The target is a DUF2087 domain-containing protein from Micrococcaceae.

Target sequence: MTGDNAIPWQPVMAALANEQVLQVYAARVLGVDGPAFEKELRRLASVGLLTPGTYEPVAGVFDTILVANSAPKAEGIDKFFSSGMLTQLPMNPALRREVLEHLATRLIPEGETLGETDINRLLATVTTDIPTLRRALVDHGLLERNADGSAYRRR

Starting binder sequence: SMSKEEIVEKLLEILLDFFEKLAKNNGNPSFEEFLEKKKSKLDSMLKENGVPGVKDFFKELAKKFSQ

Folding the sequences together gives this model.
């Protein structure tokens, strides 16, 4: 895989925006009779949706595109931890939410109401910056805090 | 004996699942929201306009991601 190449999905979607190309591809994917014009078949092959020459649907092509478009392969959030401690919250919003969801599920029991001291003890197992993590959990709707801040529960 | 519209509908089901996964995997909440809003409009468009309505959806999608 090349290091700086953009995700190739845009050419695929541009091809499928053509009505004739779309109908040709749909018929091939579903294995039904349909239009089979050479120009559209070559276009589909050129963007990788059909095999060259034989014009058969490429198996798993959308999974391949998804892999090329996924977040880093180190399975997302592990790179934000060192020795079990959160090194920093991700700047990427989806990774940040994923880290926060992971921590909420891992650390905070469902169905219990916890005081601030108890919640801080749990958060201390993964961070030295407890107020930042606690606030992030509240801001993302994963931890609920009562009006005077005396009680927390998982949402 | 499936109609052109039925064939396209089945492909769209596959592609919508792909686009939802693509949005989640790229960490792009604004694109997820864009797709959710467009799904019901896309279904209405297909019922009303057939395949040409789907073309506009794909063009908007490509433009949104090019930003």
């Amino acid at each position: 895989m090349t290091g700086d190449n953009a995700i190739p999905w845009q050419p695929v979607m541009a091809a499928l925006a053509n009505e004739q190309v779309l109908q040709v591809y749909a018929a091939r994917v579903l294995g039904v009779d349909g239009p089979a014009f050479e120009k559209e078949l070559r276009r589909l092959a050129s963007v990788g949706l059909l095999t060259p020459g034989t014009y058969e649907p490429v198996a798993g092509v959308f999974d391949t595109i998804l892999v090329a478009n996924s977040a880093p392969k180190a399975e997302g959030i592990d790179k934000f931890f060192s020795s079990g401690m959160l090194t920093q919250l991700p700047m990427n919003p989806a990774l940040r939410r994923e880290v926060l969801e992971h921590l909420a599920t891992r650390l905070i029991p469902e169905g219990e109401t916890l005081g601030e001291t108890d919640i801080n003890r749990l958060l201390a197992t993964v961070t030295t910056d407890i107020p930042t993590l606690r606030r992030a959990l509240v801001d993302h709707g994963l931890l609920e805090r009562n009006a005077d801040g005396s009680a927390y529960r998982r949402r | 004996s499936m109609s052109k519209e039925e064939i396209v509908e089945k492909l769209l089901e596959i592609l919508l699942d792909f686009f939802e996964k693509l949005a989640k995997n790229n960490g792009n909440p604004s694109f997820e929201e864009f797709l959710e809003k467009k799904k019901s409009k896309l279904d209405s468009m297909l019922k009303e306009n057939g395949v040409p309505g789907v073309k506009d959806f794909f063009k908007e999608l490509a433009k949104k991601f090019s930003q």

The structures and effects described here were all predicted by a structural model and, however plausible, have not been verified by experiment.

## Variant 1: L11M

As a result of L11M, predicted affinity toward the target was neither gained nor lost. The model could not place the starting binder on the target with any certainty, and swapping one hydrophobic side chain for another in the binder's first helix did not change that. The starting design remained the current lead.

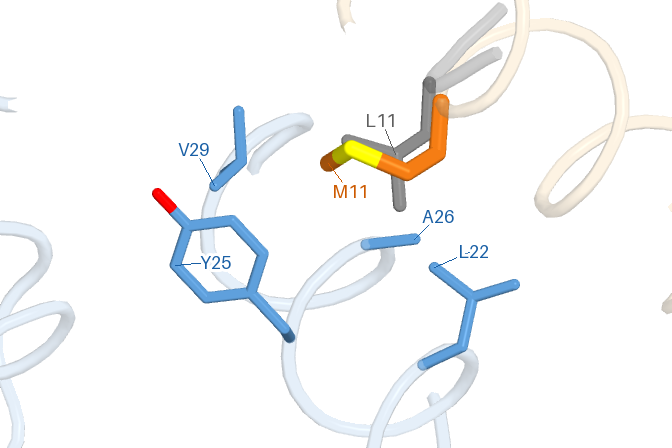
L11M beside target Leu22, Tyr25, Ala26 and Val29, with the old side chain in gray, the new one in orange and target residues in blue. Throughout, dashed lines are the polar contacts of just the one model drawn; the description keeps to bonds found in a majority of the models.

## Variant 2: V51R

In the model, V51R appeared to compromise binding. It put a long, charged side chain in place of a compact hydrophobic one in the binder's third helix. Neither version docked reliably, so there were no contacts to explain the decline, and Val51 stayed.

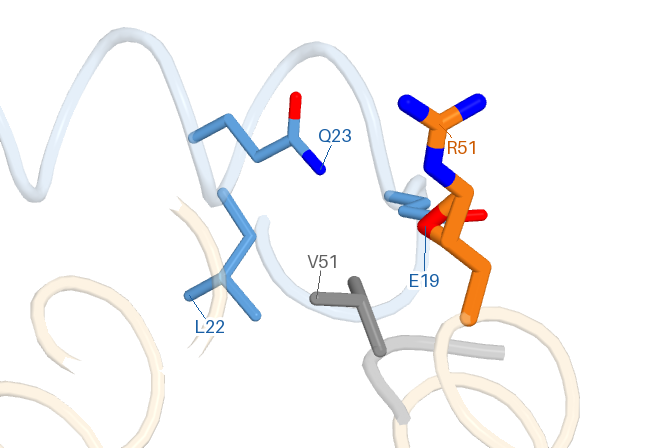
V51R beside target Glu19, Leu22 and Gln23.

## Variant 3: A62I

A62I strengthened predicted binding to the target. The binder now settled into a defined position, with Ile62 in its third helix packed against target Trp9, Met13 and Ala14. Alanine offers only a methyl group, so the larger isoleucine probably supplied enough nonpolar surface to engage this hydrophobic patch. This variant became the current lead.

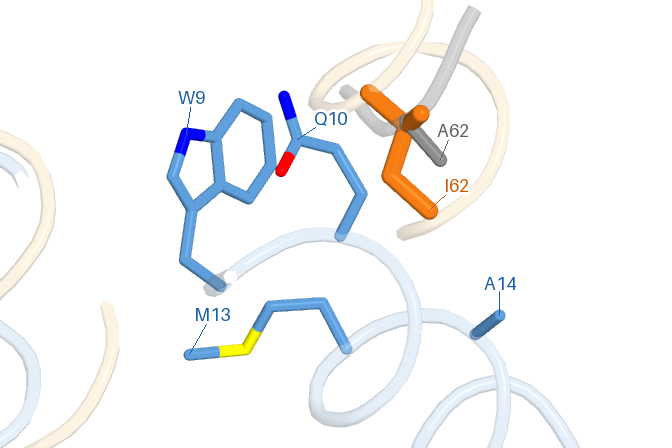
A62I beside target Trp9, Gln10, Met13 and Ala14.

## Variant 4: L15Y

With L15Y, the binder was predicted to grip the target far worse. Leu15, in the binder's first helix, had nestled against target Met13, Leu16 and Phe62, whereas the tyrosine version had no dependable binding position. A rigid ring tipped with a hydroxyl was probably too bulky or too polar for that greasy site. The substitution was dropped.

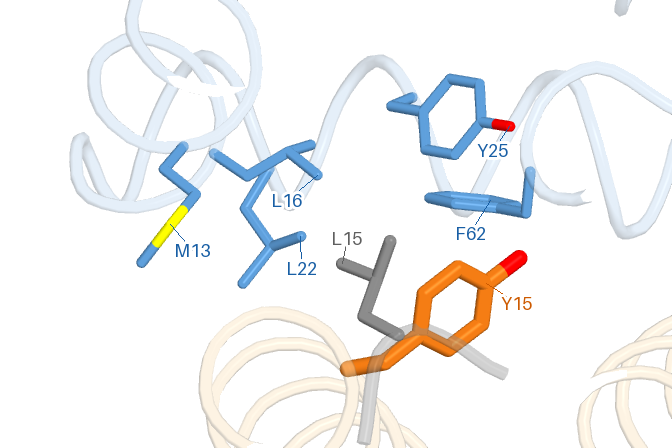
L15Y beside target Met13, Leu16, Leu22, Tyr25 and Phe62.

## Variant 5: A23G

A23G brought a gain in computed affinity, although neither residue at this first-helix position touched the target consistently. Elsewhere, binder Lys55 picked up target Ala17, while binder Leu22, Asn25 and Phe58 lost their packing with target Asn69, Ser70 and Met13, respectively. Glycine may have let the backbone adjust, but these contacts did not explain the gain. The variant became the current lead.

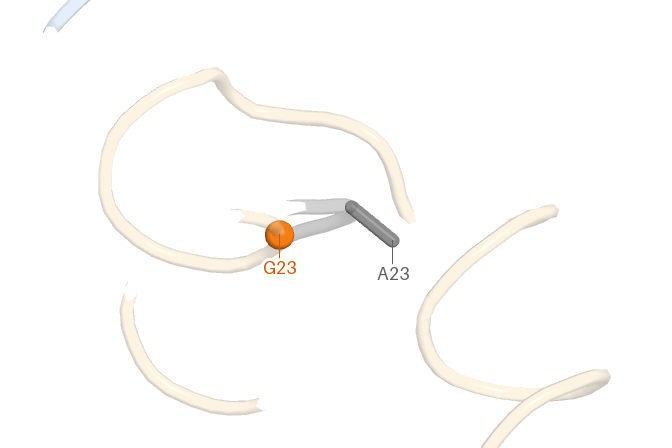
A23G, with no target residue near enough to be drawn.

## Variant 6: L61F

By the model's estimate, L61F severely compromised binding. Leu61, in the binder's third helix, had made no consistent contact with the target, yet phenylalanine there left the complex without a reliable arrangement. The ring may have disturbed the binder's own packing or crowded neighboring interface residues. Leu61 was retained.

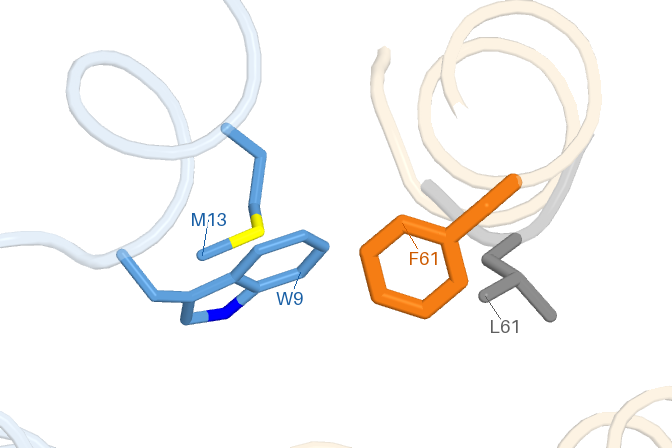
L61F with target Trp9 and Met13.

## Variant 7: L11V and F65Y

Together, L11V and F65Y greatly strengthened predicted binding. Binder Leu11 had touched target Leu22, Tyr25 and Ala26; the shorter valine kept Tyr25 and Ala26 and traded Leu22 for Val29. In the third helix, binder Tyr65 lay against target Trp9, just as phenylalanine had.

Binder Val8 also gained target Gln23, and binder Leu22 and Asn25 recovered their contacts with target Asn69 and Ser70. That suggested a better seating along the first helix, though neither substitution was tested alone. Both were carried into the current lead.

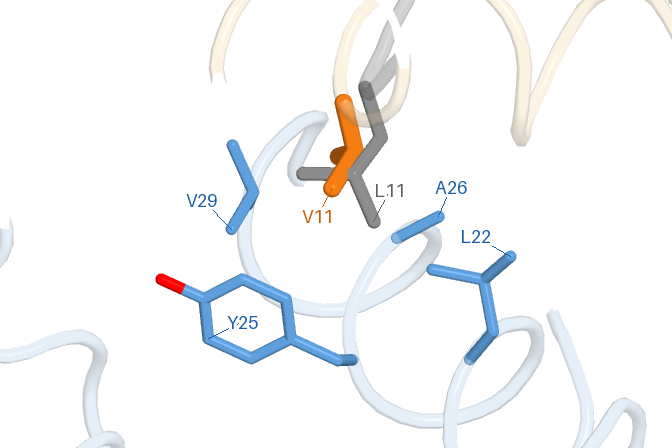
L11V beside target Leu22, Tyr25, Ala26 and Val29.

## Variant 8: P52I and Y65H

With P52I and Y65H, the modelled grip on the target was much poorer. Binder Pro52 had packed against target Glu19, which isoleucine only grazed. Binder His65 still met target Trp9, but with a smaller, more polar ring than tyrosine, and binder Val8 lost target Gln23. Either the loss of proline's backbone constraint or poorer coverage of the tryptophan could have been responsible. Neither substitution was kept.

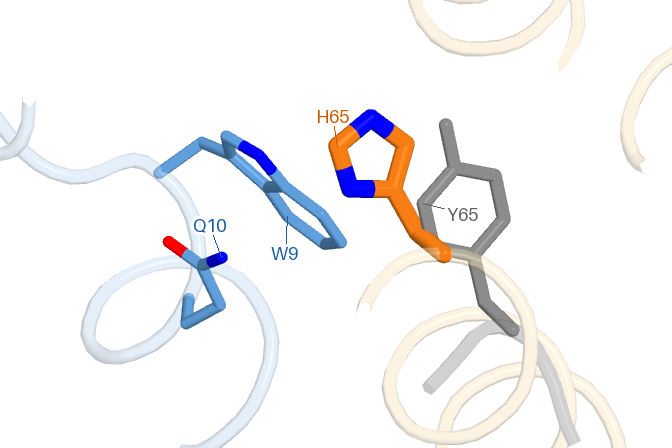
Y65H beside target Trp9 and Gln10.

## Variant 9: K4E and F18R

As a result of K4E and F18R, a great deal of predicted affinity was lost, and the binder no longer docked convincingly. Binder Lys4 had only brushed target Gln23, whereas binder Phe18, in the first helix, had sat among target Trp9, Met13, Phe62, Ile65 and Leu66. Putting a charge into that hydrophobic cluster was the likelier cause, although the charge reversal at position 4 could not be excluded. Both were discarded.

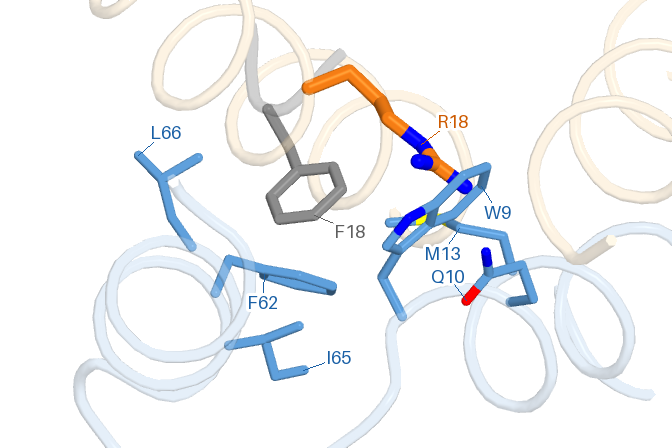
F18R, laid onto the earlier design's pose, beside target Trp9, Gln10, Met13, Phe62, Ile65 and Leu66.

## Variant 10: L15I

In the prediction, L15I appeared to boost binding. Binder Ile15 touched the same target residues as leucine had, Met13, Leu16 and Phe62, so the contacts alone did not explain the difference. Taken with L15Y, the result suggested a snug site that suited a medium aliphatic side chain and was sensitive to where it branched. This variant became the current lead.

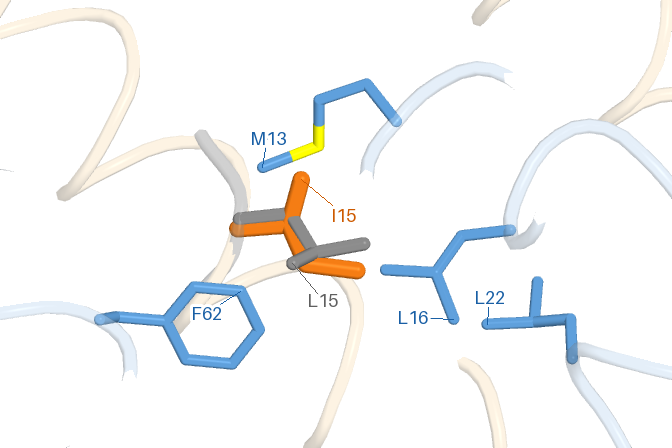
L15I beside target Met13, Leu16, Leu22 and Phe62.

## Variant 11: V54S

V54S sharply weakened predicted binding to the target. Val54, in the binder's third helix, had rested on target Glu19 and Leu22, and with serine the model no longer found a trustworthy complex. The smaller, polar side chain probably left the target's leucine poorly covered. Val54 stayed.

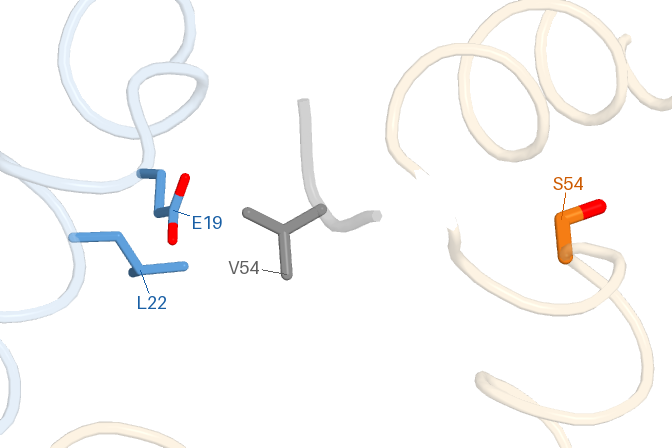
V54S, laid onto the earlier design's pose, beside target Glu19 and Leu22.

## Variant 12: F58W

With F58W, the binder was expected to hold the target far less well. Phe58, in the binder's third helix, had packed against target Leu16 and Ala17, but tryptophan kept only Ala17. The bigger side chain thus reached less of the target, presumably because its fused rings did not fit the space by Leu16. It was not carried forward.

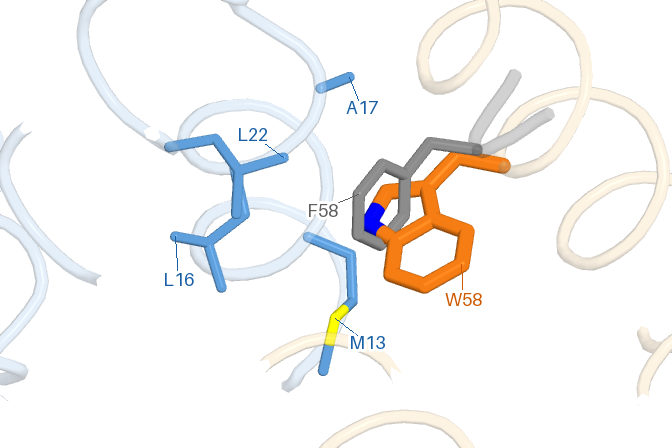
F58W beside target Met13, Leu16, Ala17 and Leu22.

## Variant 13: K4T and V51N

K4T and V51N led to a large loss of computed affinity. Binder Thr4 packed against target Gln23, which lysine had hardly reached, while binder Asn51 kept target Glu19 but gave up valine's contact with Gln23. Binder Val11 and Ile15 also lost target Val29 and Phe62, respectively.

As with V51R, a polar replacement for Val51 accompanied a decline, hinting that the position served to cover the nonpolar stems of those polar target side chains. K4T may also have contributed, and neither substitution was kept.

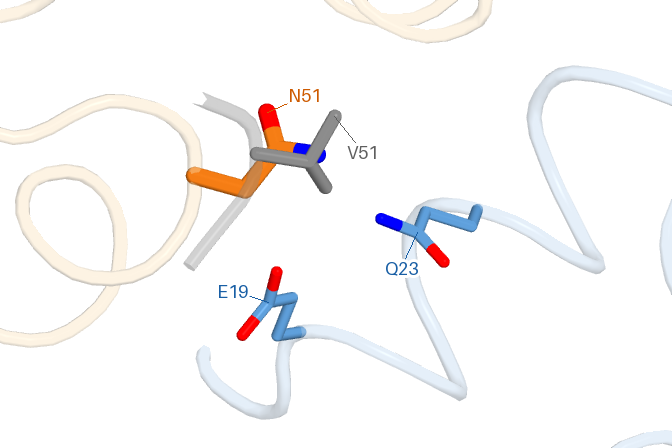
V51N beside target Glu19 and Gln23.

## Variant 14: K21R

According to the model, K21R appeared to be neutral for binding. Arg21, in the binder's first helix, kept lysine's packing against target Leu66 and added a salt bridge to target Asp63, while binder Ile15 lost target Phe62. Exposed salt bridges often yield little because water already satisfies both charges, and the lost packing may have offset any benefit. The current lead was unchanged.

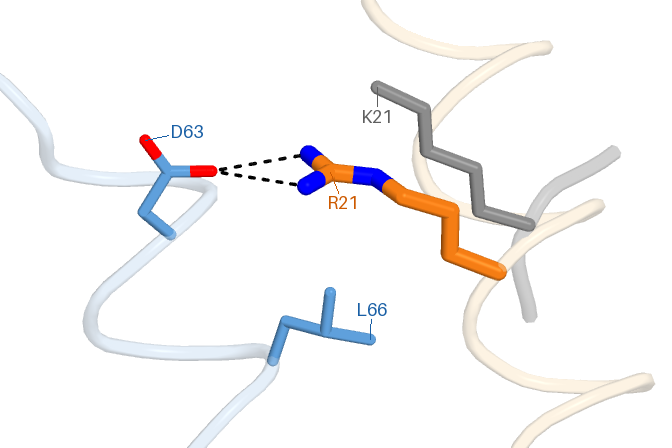
K21R beside target Asp63 and Leu66.

## Variant 15: K4P, K21R and F58L

The combination of K4P, K21R and F58L strengthened predicted binding. Binder Pro4 only skimmed target Gln23, as lysine had. Binder Arg21 lay on target Leu66, this time without the salt bridge, and binder Leu58 preserved phenylalanine's contacts with target Leu16 and Ala17. Binder Ile15 again lost target Phe62.

Since K21R alone had been neutral, the gain probably involved one or both of the others. Proline can suit the start of a helix, and a better fit for the smaller leucine would agree with the F58W result, but the contacts did not settle the matter. All three entered the current lead.

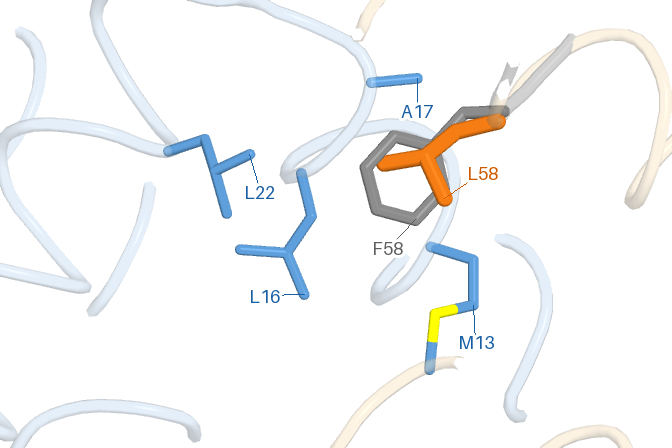
F58L beside target Met13, Leu16, Ala17 and Leu22.

## Variant 16: V11L, R21Q and N25L

With V11L, R21Q and N25L, the predicted grip became far worse. Binder Leu11 kept target Tyr25 and Ala26 but traded Val29 back for Leu22, and binder Gln21 still touched target Leu66. Binder Leu25 stayed against target Ser70 but could not make asparagine's hydrogen bond to it.

Binder Leu12 and Leu22 also lost target Leu22 and Asn69, respectively, while binder Lys55 and Lys59 gained target Glu19 and Ala17. The missing hydrogen bond and a shifted first helix were both plausible causes, but they could not be separated. None of the substitutions was kept.

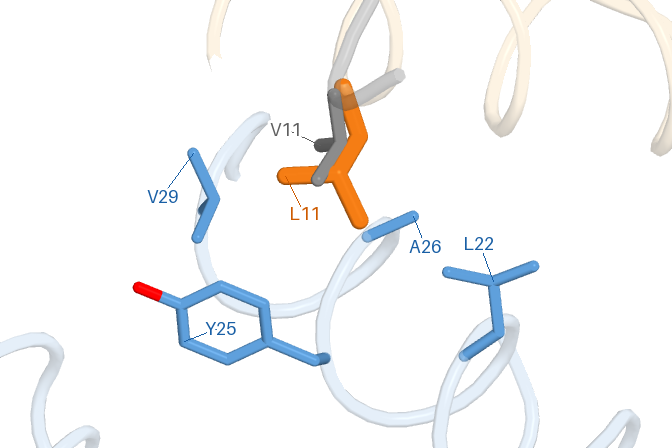
V11L beside target Leu22, Tyr25, Ala26 and Val29.

## The final design

Variant 15 was the best overall, carrying K4P, L11V, L15I, K21R, A23G, F58L, A62I and F65Y. It had a confidently modelled interface and was predicted to bind far better than the starting design.

Final binder sequence: SMSPEEIVEKVLEIILDFFERLGKNNGNPSFEEFLEKKKSKLDSMLKENGVPGVKDFLKELIKKYSQ

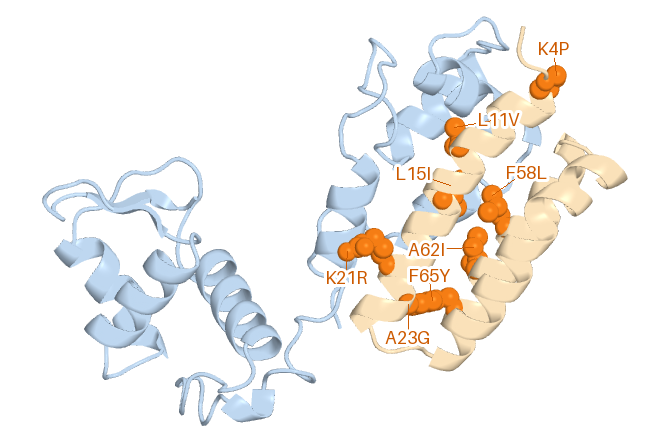
The whole final complex, with the target in pale blue, the binder in pale orange and side chains that differ from the start as orange spheres.

## What this target wants

The predictions favored a mostly hydrophobic face built from the binder's first and third helices. At its center, binder Phe18 sat among target Trp9, Met13, Phe62, Ile65 and Leu66. Binder Phe19, Leu22, Ile62 and an aromatic Tyr65 also surrounded target Trp9.

Beside that cluster, the model preferred compact aliphatic side chains. These were binder Ile15 against target Met13 and Leu16, Leu58 against target Leu16 and Ala17, and Val11 against target Tyr25, Ala26 and Val29. Binder Val51 and Val54 covered the region around target Glu19, Leu22 and Gln23. At the edge, binder Asn25 hydrogen-bonded to target Ser70, and binder Asn26 to the backbone of target Asn69 and Ala71, making polar amides sensible choices there.

The predictions argued against larger rings at binder positions 15, 58 and 61, and against polar or charged replacements at 51 and 54. The same probably held for a charge at 18, histidine at 65 and leucine at 25, though these were tested only alongside other changes. Overall, the model favored closely fitted nonpolar packing over extra bulk or an added salt bridge at the rim.